Scientist: The surface this minibinder covers is a mostly helical patch on the N-terminal cyclin domain of human cyclin-D3, where methionines and aromatic rings lie among charged side chains.

The target sequence is VLQSLLRLEERYVPRASYFQCVQREIKPHMRKMLAYWMLEVCEEQRCEEEVFPLAMNYLDRYLSCVPTRKAQLQLLGAVCMLLASKLRETTPLTIEKLCIYTDHAVSPRQLRDWEVLVLGKLKWDL

The starting binder, 86 residues long, is DEFSERFSFRRVFELIADDERAAQFLARQMRRLDEEAAENDFDREDGAELLSVLLSGMAKGRSEEEIERLLRERVEEIRRRRRRRQ

The predicted pose of the binder on its target:
């Protein structure tokens, strides 16, 4: 089921629309790798089942409108999980945990700044 | 911590950003794994197992040849495992 969701999400991302129009650096395989990592984090933290699909929804909405560098991809994924977790969980993922799960590739400052940035691009419609 | 070392994938994200050859290798292998999964009707756990081999190999700095060998071996192992269970 979950493998089917991962494949389905690849197919339901507007085919090539943001990969050919908006995004110059981000390719479909990079999205799949990021999705895999995000799923592993959600499973390790035993997040509510809807957290991962919501985070992926936020990711795709952001990527549909904001050109994004490859170097910021893991940061973006972490922020999407933070937002989804805050919406759906009584005890959400913390900034501290997310920094650990990126092996500190992402700083608390970046997460806080990008949380506001991403919310703005999503038009505060979570 | 144990999760960071196992699943952070920081090194892989860095390679993709900084090394176009590594990025192209990842792209080719992910396409091949999708094809293998579809041809063999692998389930989610099988697909995740293969992706883990690929990403871990890249994170550990294994050569492309070694990663390809490990993937081929794992695909055959999964095929044998599934046949025995029917």
């Amino acid at each position: 089921v979950l493998q089917s969701l991962l494949r389905l999400e690849e197919r339901y991302v507007p085919r090539a629309s943001y990969f050919q129009c908006v995004q110059r650096e981000i390719k479909p395989h990079m999205r799949k790798m990021l999705a895999y990592w995000m799923l592993e984090v959600c499973e390790e933290q035993r997040c509510e089942e809807e957290v991962f699909p919501l985070a992926m929804n936020y990711l795709d909405r952001y990527l549909s409108c904001v050109p994004t560098r490859k170097a910021q991809l893991q940061l973006l994924g972490a922020v999407c999980m933070l937002l989804a977790s805050k919406l759906r969980e009584t005890t959400p993922l913390t900034i501290e945990k997310l920094c650990i799960y990126t092996d500190h590739a992402v700083s608390p400052r970046q997460l806080r700044d990008w949380e506001v940035l991403v919310l703005g691009k999503l038009k505060w419609d979570l | 911590d144990e999760f960071s070392e196992r699943f952070s994938f920081r090194r892989v994200f860095e390679l993709i950003a900084d090394d176009e050859r590594a990025a192209q290798f990842l792209a080719r292998q992910m396409r091949r794994l999708d094809e293998e999964a579809a041809e063999n009707d692998f389930d989610r756990e099988d697909g995740a197992e293969l992706l883990s081999v690929l990403l871990s190999g890249m994170a550990k700095g294994r050569s492309e040849e070694e990663i390809e060998r490990l993937l081929r071996e794992r695909v055959e192992e999964i095929r044998r495992r599934r046949r025995r269970r029917q």

How do they fit together?

Colleague: All the structures and binding outcomes here are computed, not measured. The binder's first helix lies across target Met33 and Trp37, its second passes target His29 and Lys32, and its third rests against target Tyr36.

Scientist: Take Phe13Leu, Ala17Trp and Leu55Phe together. Binder Phe13 contacts target Met33, Leu34, Trp37 and Gln74, Ala17 meets target Lys70 and Ala71, and Leu55 meets target Met33 and Tyr36. Would this count as affinity maturation?

Colleague: No, predicted affinity erodes sharply, and no reliable binding arrangement emerges. Losing the Phe13 ring or crowding position 17 could be responsible, but their effects cannot be separated.

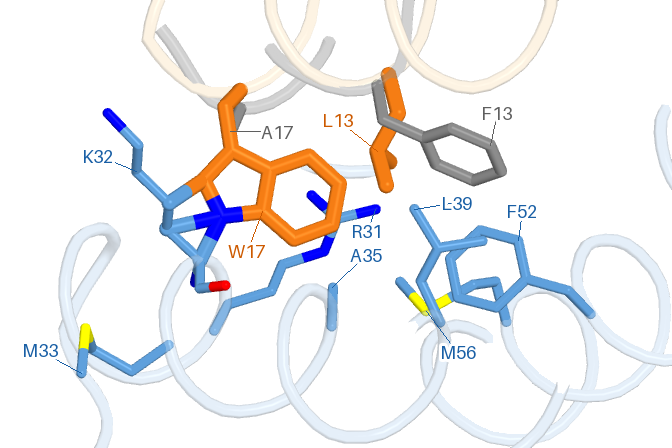
Ala17Trp and Phe13Leu, with the earlier binder overlaid on the new pose, old side chains gray, new ones orange, and target residues including Lys32, Met33 and Leu39 blue. Throughout, dashed lines are the polar contacts of just the one model drawn; some don't hold up in repeat predictions, and the text doesn't count them.

Scientist: I need a binder at least as good as the running best, still the starting design. Does Phe3Tyr with Phe7Ile and Leu55Asp clear that bar?

Colleague: Binder Phe3 lies against target Glu40, Val41, Glu44 and Tyr101, Phe7 meets target Trp37 and Glu40, and Leu55 covers target Met33 and Tyr36. The variant is predicted to fall far short, with no dependable placement. A charge at the nonpolar position 55 contact is one plausible cause.

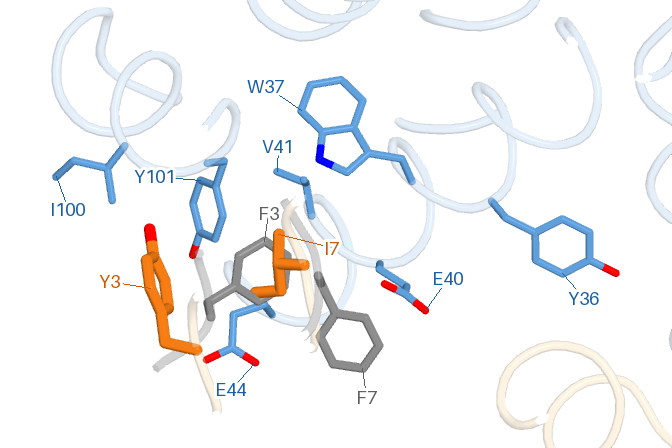
Phe7Ile and Phe3Tyr with target Trp37, Glu40, Glu44 and Tyr101.

Scientist: Can you help me understand how Ala23Lys affects recognition? That second-helix alanine only grazes target His29.

Colleague: Predicted recognition suffers badly, and the binder's position becomes uncertain. Target Lys27 and Lys70 are nearby, so another positive charge is probably repelled.

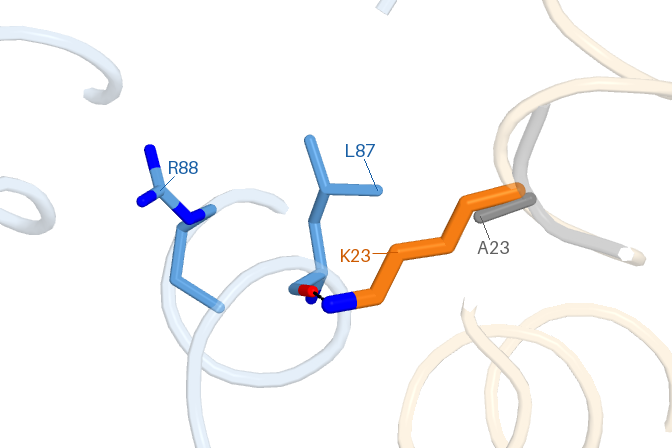
Ala23Lys in an overlay of the binders, with target Leu87 and Arg88.

Scientist: Binder Glu20, in the same helix, forms a salt bridge with target Lys70. Would Glu20Gln mature affinity?

Colleague: No, computed affinity stays flat. Gln20 holds no lasting target contact, suggesting that this bridge contributes little. Charge pairs exposed to water often do little for binding.

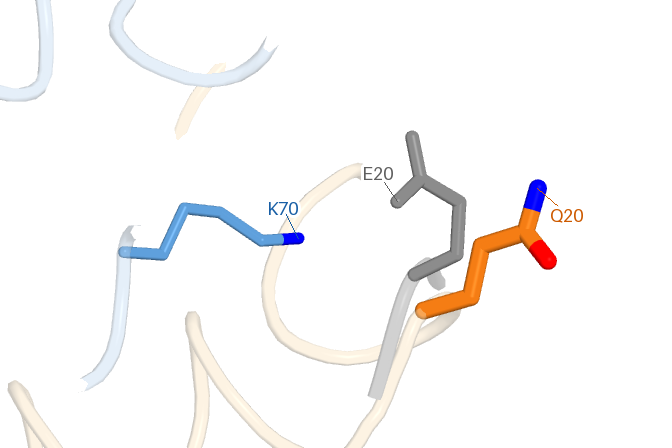
Glu20Gln with target Lys70.

Scientist: Does Ser4Met with Glu20Gln and Leu55Phe reach the standard of the running best? Binder Ser4 hydrogen-bonds to the backbone of target Ile100, and the others start with the contacts already described.

Colleague: Yes, it is predicted to match it, though it does not replace it. Met4 rests on target Ile100, Tyr101 and Asp103, Gln20 brushes target Lys70, and Phe55 still covers target Met33 and Tyr36. New packing may offset the lost polar bonds.

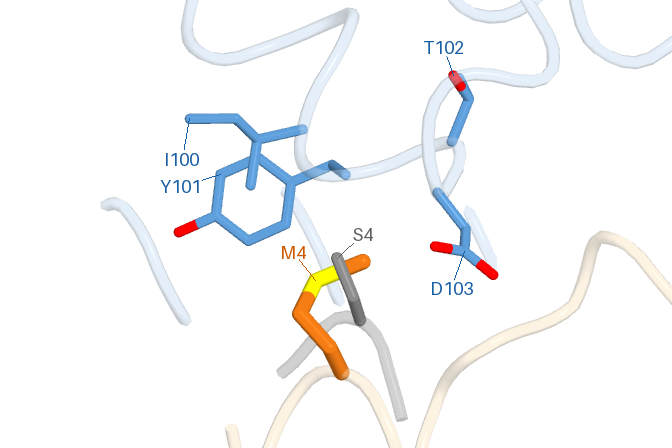
Ser4Met with target Ile100, Tyr101, Thr102 and Asp103.

Scientist: What does Ile16Ala do to recognition? This first-helix isoleucine sits against target Met30 and Met33, with a backbone hydrogen bond to target Lys70.

Colleague: Modelled recognition deteriorates greatly, leaving no trustworthy pose. Alanine keeps the backbone but probably cannot reach the methionines.

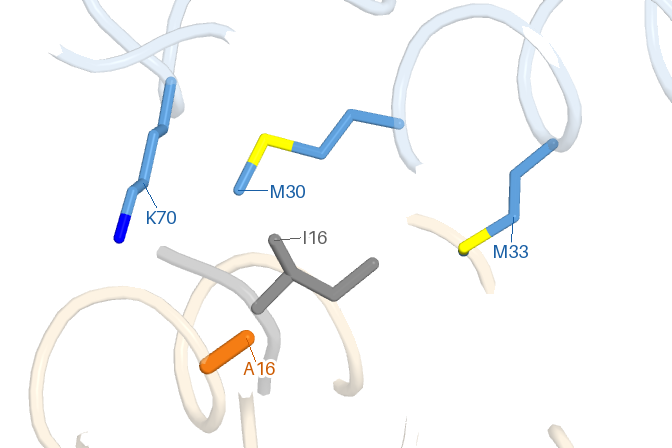
Ile16Ala with target Met30, Met33 and Lys70.

Scientist: Would Asp1Leu, Arg10Lys and Met30Gln together be an affinity-maturing change?

Colleague: Binder Asp1 skims target Ile100, while Arg10 bonds to the backbone of target Asp103 and touches Ala105. The binder's own Met30 lies on target His29 and Lys32. Expected affinity drops steeply, without a well-defined complex. Lysine's shorter reach or glutamine's polarity might matter, but neither is isolated.

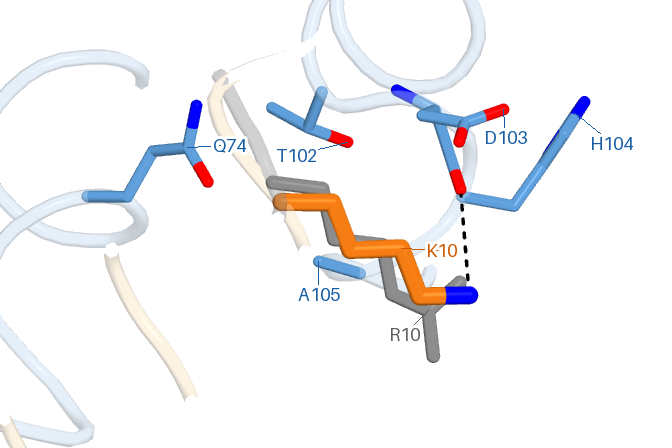
Arg10Lys with target Asp103, His104 and Ala105.

Scientist: Does Met30Glu alone, at that contact with target His29 and Lys32, clear the bar?

Colleague: No, the prediction falls far below it and offers no convincing pose. Glutamate might seem a natural partner for the lysine, but this spot may favor nonpolar packing and penalize a partly buried charge.

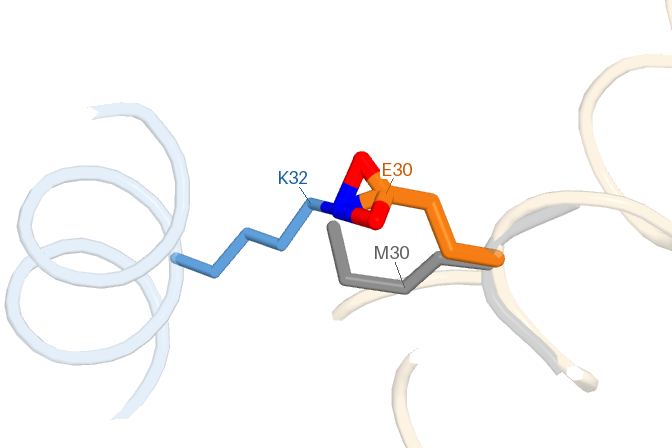
Met30Glu in an overlay of the binders, with target Lys32.

Scientist: I wonder how recognition responds to Ile16Tyr, where the isoleucine meets target Met30, Met33 and Lys70.

Colleague: It is predicted to suffer severely, with the binding geometry unresolved. Since alanine also fares badly, the site seems to need a nonpolar side chain of about isoleucine's size.

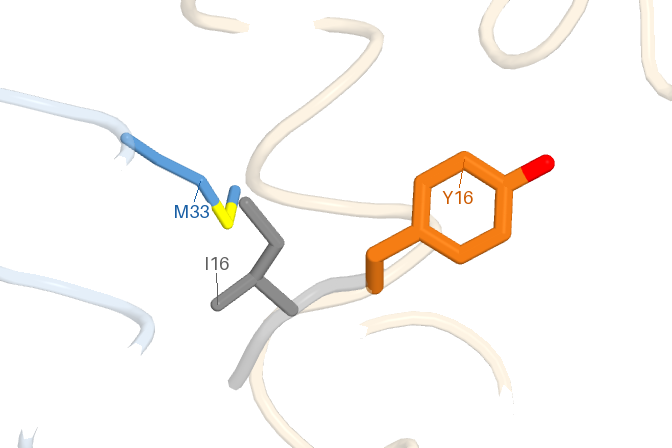
Ile16Tyr in an overlay of the binders, with target Met33.

Scientist: Would Asp1Tyr, Ser8Ala and Leu55His mature affinity?

Colleague: Binder Ser8 touches target Thr102 and makes a backbone hydrogen bond to target Gln74. Asp1 grazes target Ile100, and Leu55 covers target Met33 and Tyr36. Computed affinity erodes heavily, and no placement is credible. Histidine may be too polar for position 55, though the other substitutions could contribute.

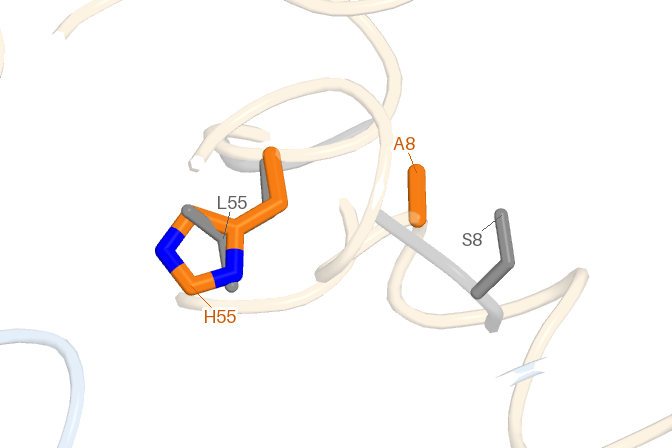
Ser8Ala and Leu55His, with the earlier binder overlaid on the new pose.

Scientist: Is Met30Thr at least as good as the running best? It again replaces the methionine lying on target His29 and Lys32.

Colleague: No, it falls slightly short in the prediction. Thr30 keeps both partners while contacts along the first helix shift. A small, uncharged side chain apparently preserves much of the packing.

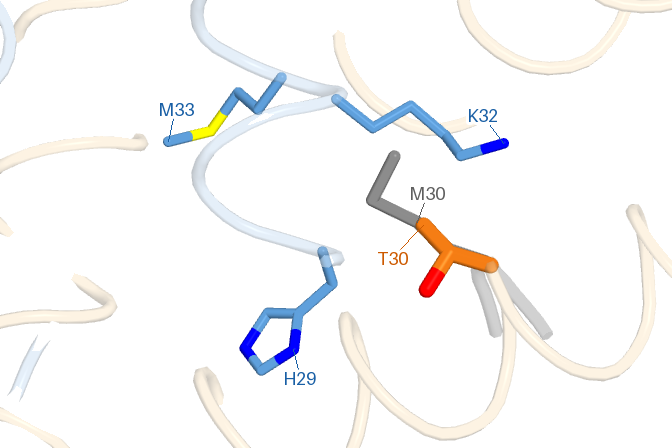
Met30Thr with target His29, Lys32 and Met33.

Scientist: How do Ser8His, Phe13Leu and Leu55Phe affect recognition? Ser8 meets target Gln74 and Thr102, Phe13 sits around target Leu34 and Trp37, and Leu55 covers target Met33 and Tyr36.

Colleague: Predicted recognition is far poorer, with no reliable pose. Leu55Phe is tolerated in another combination, whereas both variants containing Phe13Leu fare badly. That casts suspicion on losing the ring, without clearing Ser8His.

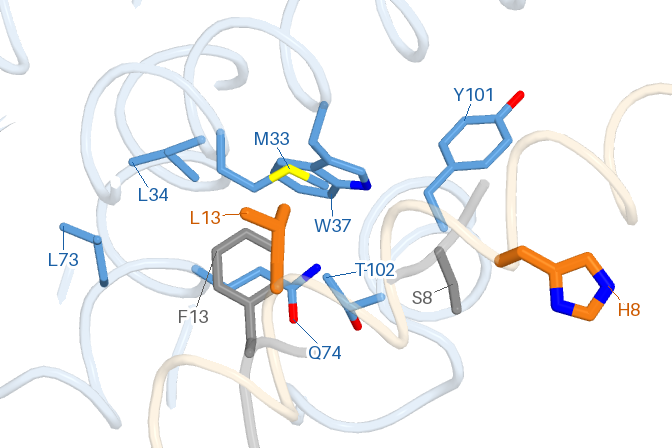
Phe13Leu and Ser8His with target Met33, Leu34, Trp37, Gln74 and Thr102.

Scientist: Would Ala23Asp, at the alanine that brushes target His29, be considered affinity-maturing?

Colleague: Yes, predicted affinity improves, and this becomes the running best. Asp23 forms a salt bridge with target Lys27 and a hydrogen bond with target His29. Given the opposite result with lysine, charge complementarity is the likely reason.

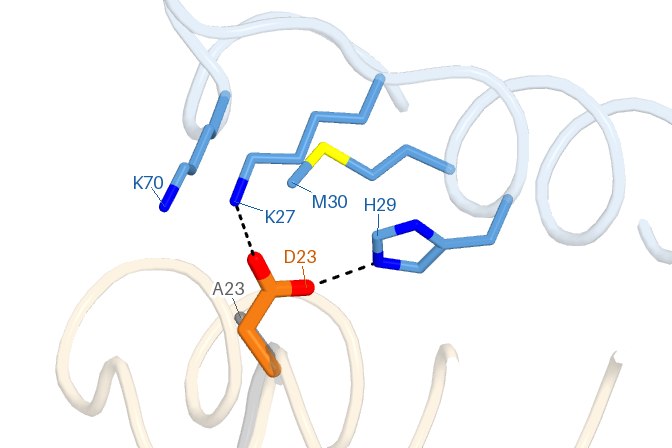
Ala23Asp with target Lys27, His29, Met30 and Lys70.

Scientist: With Asp23 carried forward, does Phe9Trp clear the bar? That first-helix phenylalanine leans on target Tyr36 and Trp37.

Colleague: Yes, it is predicted to surpass the running best, and takes its place. Trp9 keeps those partners, reaches target Met33 and hydrogen-bonds to target Glu40. A broad ring bearing a hydrogen-bond donor probably suits a nonpolar patch bordered by an acid.

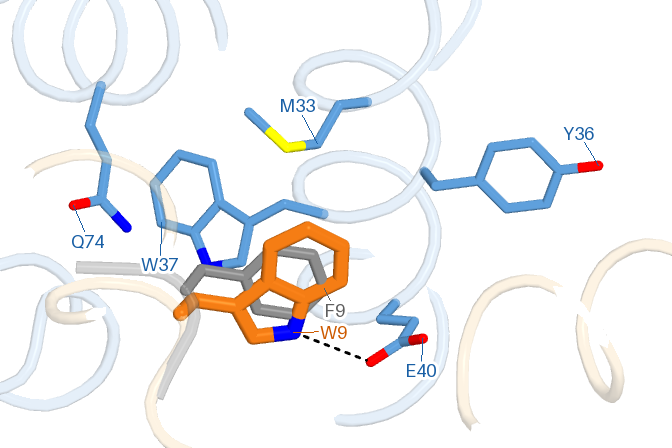
Phe9Trp with target Met33, Tyr36, Trp37 and Glu40.

Scientist: Help me understand recognition after Trp9Tyr, Asp41Gly and Gly47Thr. Trp9 has the contacts you just gave, binder Asp41 sits in a loop without a steady target partner, and Gly47 in the third helix skims target Tyr36.

Colleague: Modelled recognition improves, and all three enter the running best. Tyr9 lies against target Met33, Trp37 and Glu40, retaining the hydrogen bond. Gly41 has no lasting target contact, and Thr47 still only skims target Tyr36. These contacts do not clearly explain the gain, and no single substitution can take credit.

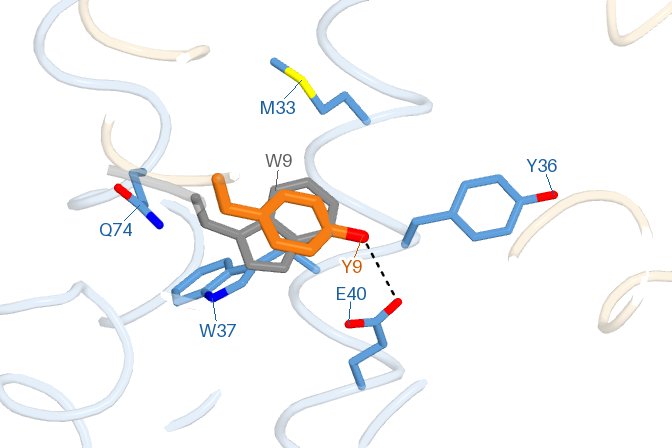
Trp9Tyr with target Met33, Tyr36, Trp37 and Glu40.

Scientist: Binder Leu33, in the second helix, has no persistent target contact. Would Leu33Ile mature affinity?

Colleague: No, expected affinity stays level, so leucine remains. Ile33 does not engage the target either, which probably explains the indifference.

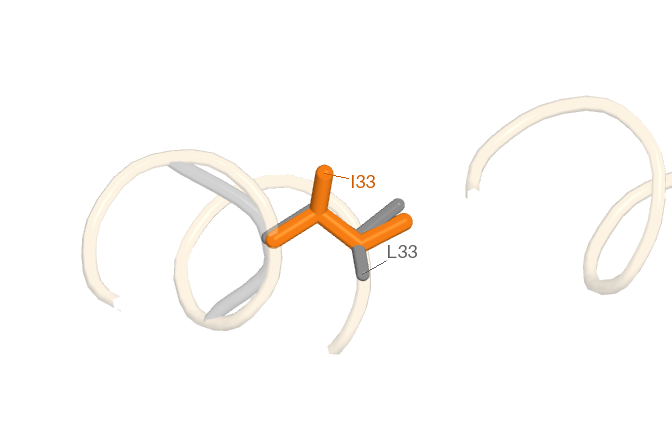
Leu33Ile, with the earlier binder overlaid on the new pose.

Scientist: Does Tyr9Phe with Asp23Ile and Leu51Phe measure up to the running best?

Colleague: There, Tyr9 bonds to target Glu40, Asp23 pairs with target Lys27 and Lys70 and bonds to target His29, and Leu51 rests on target Tyr36. The variant is predicted to fall far short, with no settled pose. Losing those polar bonds is a plausible cause, although the starting design manages without them, so added bulk at position 23 or 51 may matter too.

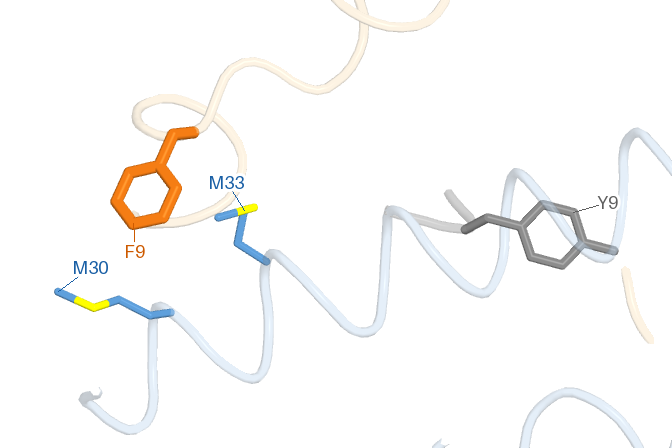
Tyr9Phe in an overlay of the binders, with target Met30 and Met33.

Scientist: What happens to recognition with Tyr9Gln, replacing the ring against target Met33, Trp37 and Glu40?

Colleague: It suffers greatly in the prediction. Gln9 still hydrogen-bonds to target Glu40 and touches target Tyr36, but loses the packing against Met33 and Trp37. The hydrogen bond appears insufficient without the ring.

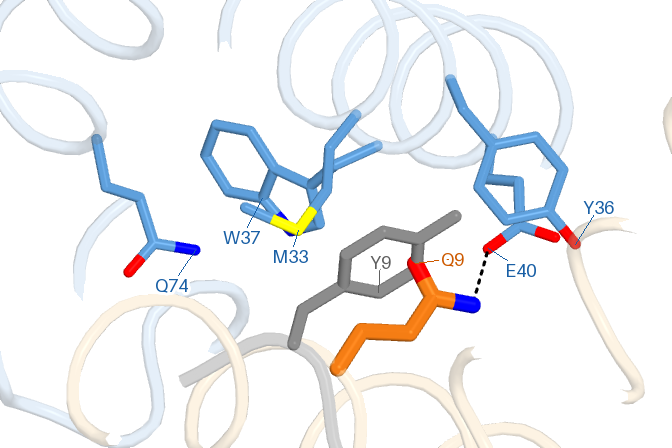
Tyr9Gln with target Met33, Tyr36, Trp37 and Glu40.

Scientist: Would Ala27Gly, Ala48Leu and Lys60Glu mature affinity? Binder Ala27 meets target His29, Ala48 meets target Tyr36, and Lys60 has no regular target contact.

Colleague: No, computed affinity is essentially unchanged, and none is kept. Leu48 reaches target Tyr36 and Glu40, Gly27 only grazes target His29, and Glu60 stays unengaged. Small gains and losses may cancel.

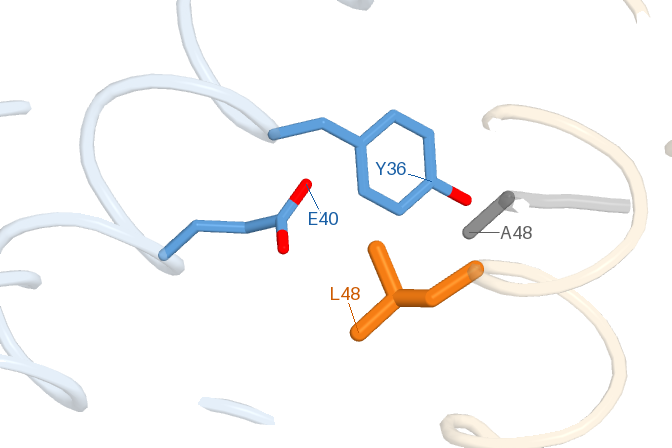
Ala48Leu with target Tyr36 and Glu40.

Scientist: Which design is best overall?

Colleague: The one carrying Phe9Tyr, Ala23Asp, Asp41Gly and Gly47Thr. It is predicted to bind far better than the start, with a confidently modelled interface.

Its sequence is DEFSERFSYRRVFELIADDERADQFLARQMRRLDEEAAENGFDREDTAELLSVLLSGMAKGRSEEEIERLLRERVEEIRRRRRRRQ

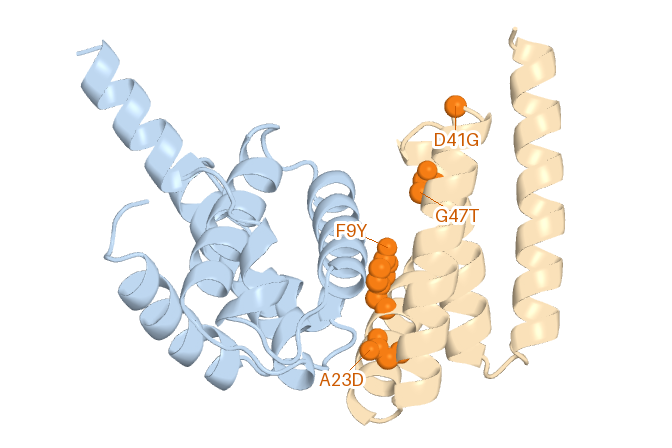
The whole final complex, with the target pale blue, the binder pale orange and side chains that differ from the start as orange spheres.

Scientist: So what does this target want from a binder?

Colleague: The predictions favor a nonpolar first-helix face over target Met33 and Trp37. Binder position 9 does best with an aromatic ring that also donates a hydrogen bond to target Glu40. Position 16 favors isoleucine over both a much smaller and a larger side chain. Phe13, and Arg10 against target Asp103, look worth keeping, though that evidence comes from combined substitutions.

In the second helix, they favor aspartate at position 23, facing target Lys27, His29 and Lys70, and methionine at position 30, while the Glu20 charge seems dispensable in the starting design. In the third, leucine or phenylalanine at position 55 can cover target Met33.

They argue against lysine at binder position 23, glutamate at 30, losing the ring at 9 and, less certainly, polar residues at 55. An acid near a target lysine is predicted to help at position 23 and hurt at 30, so charge matching seems most useful where it sacrifices no packing.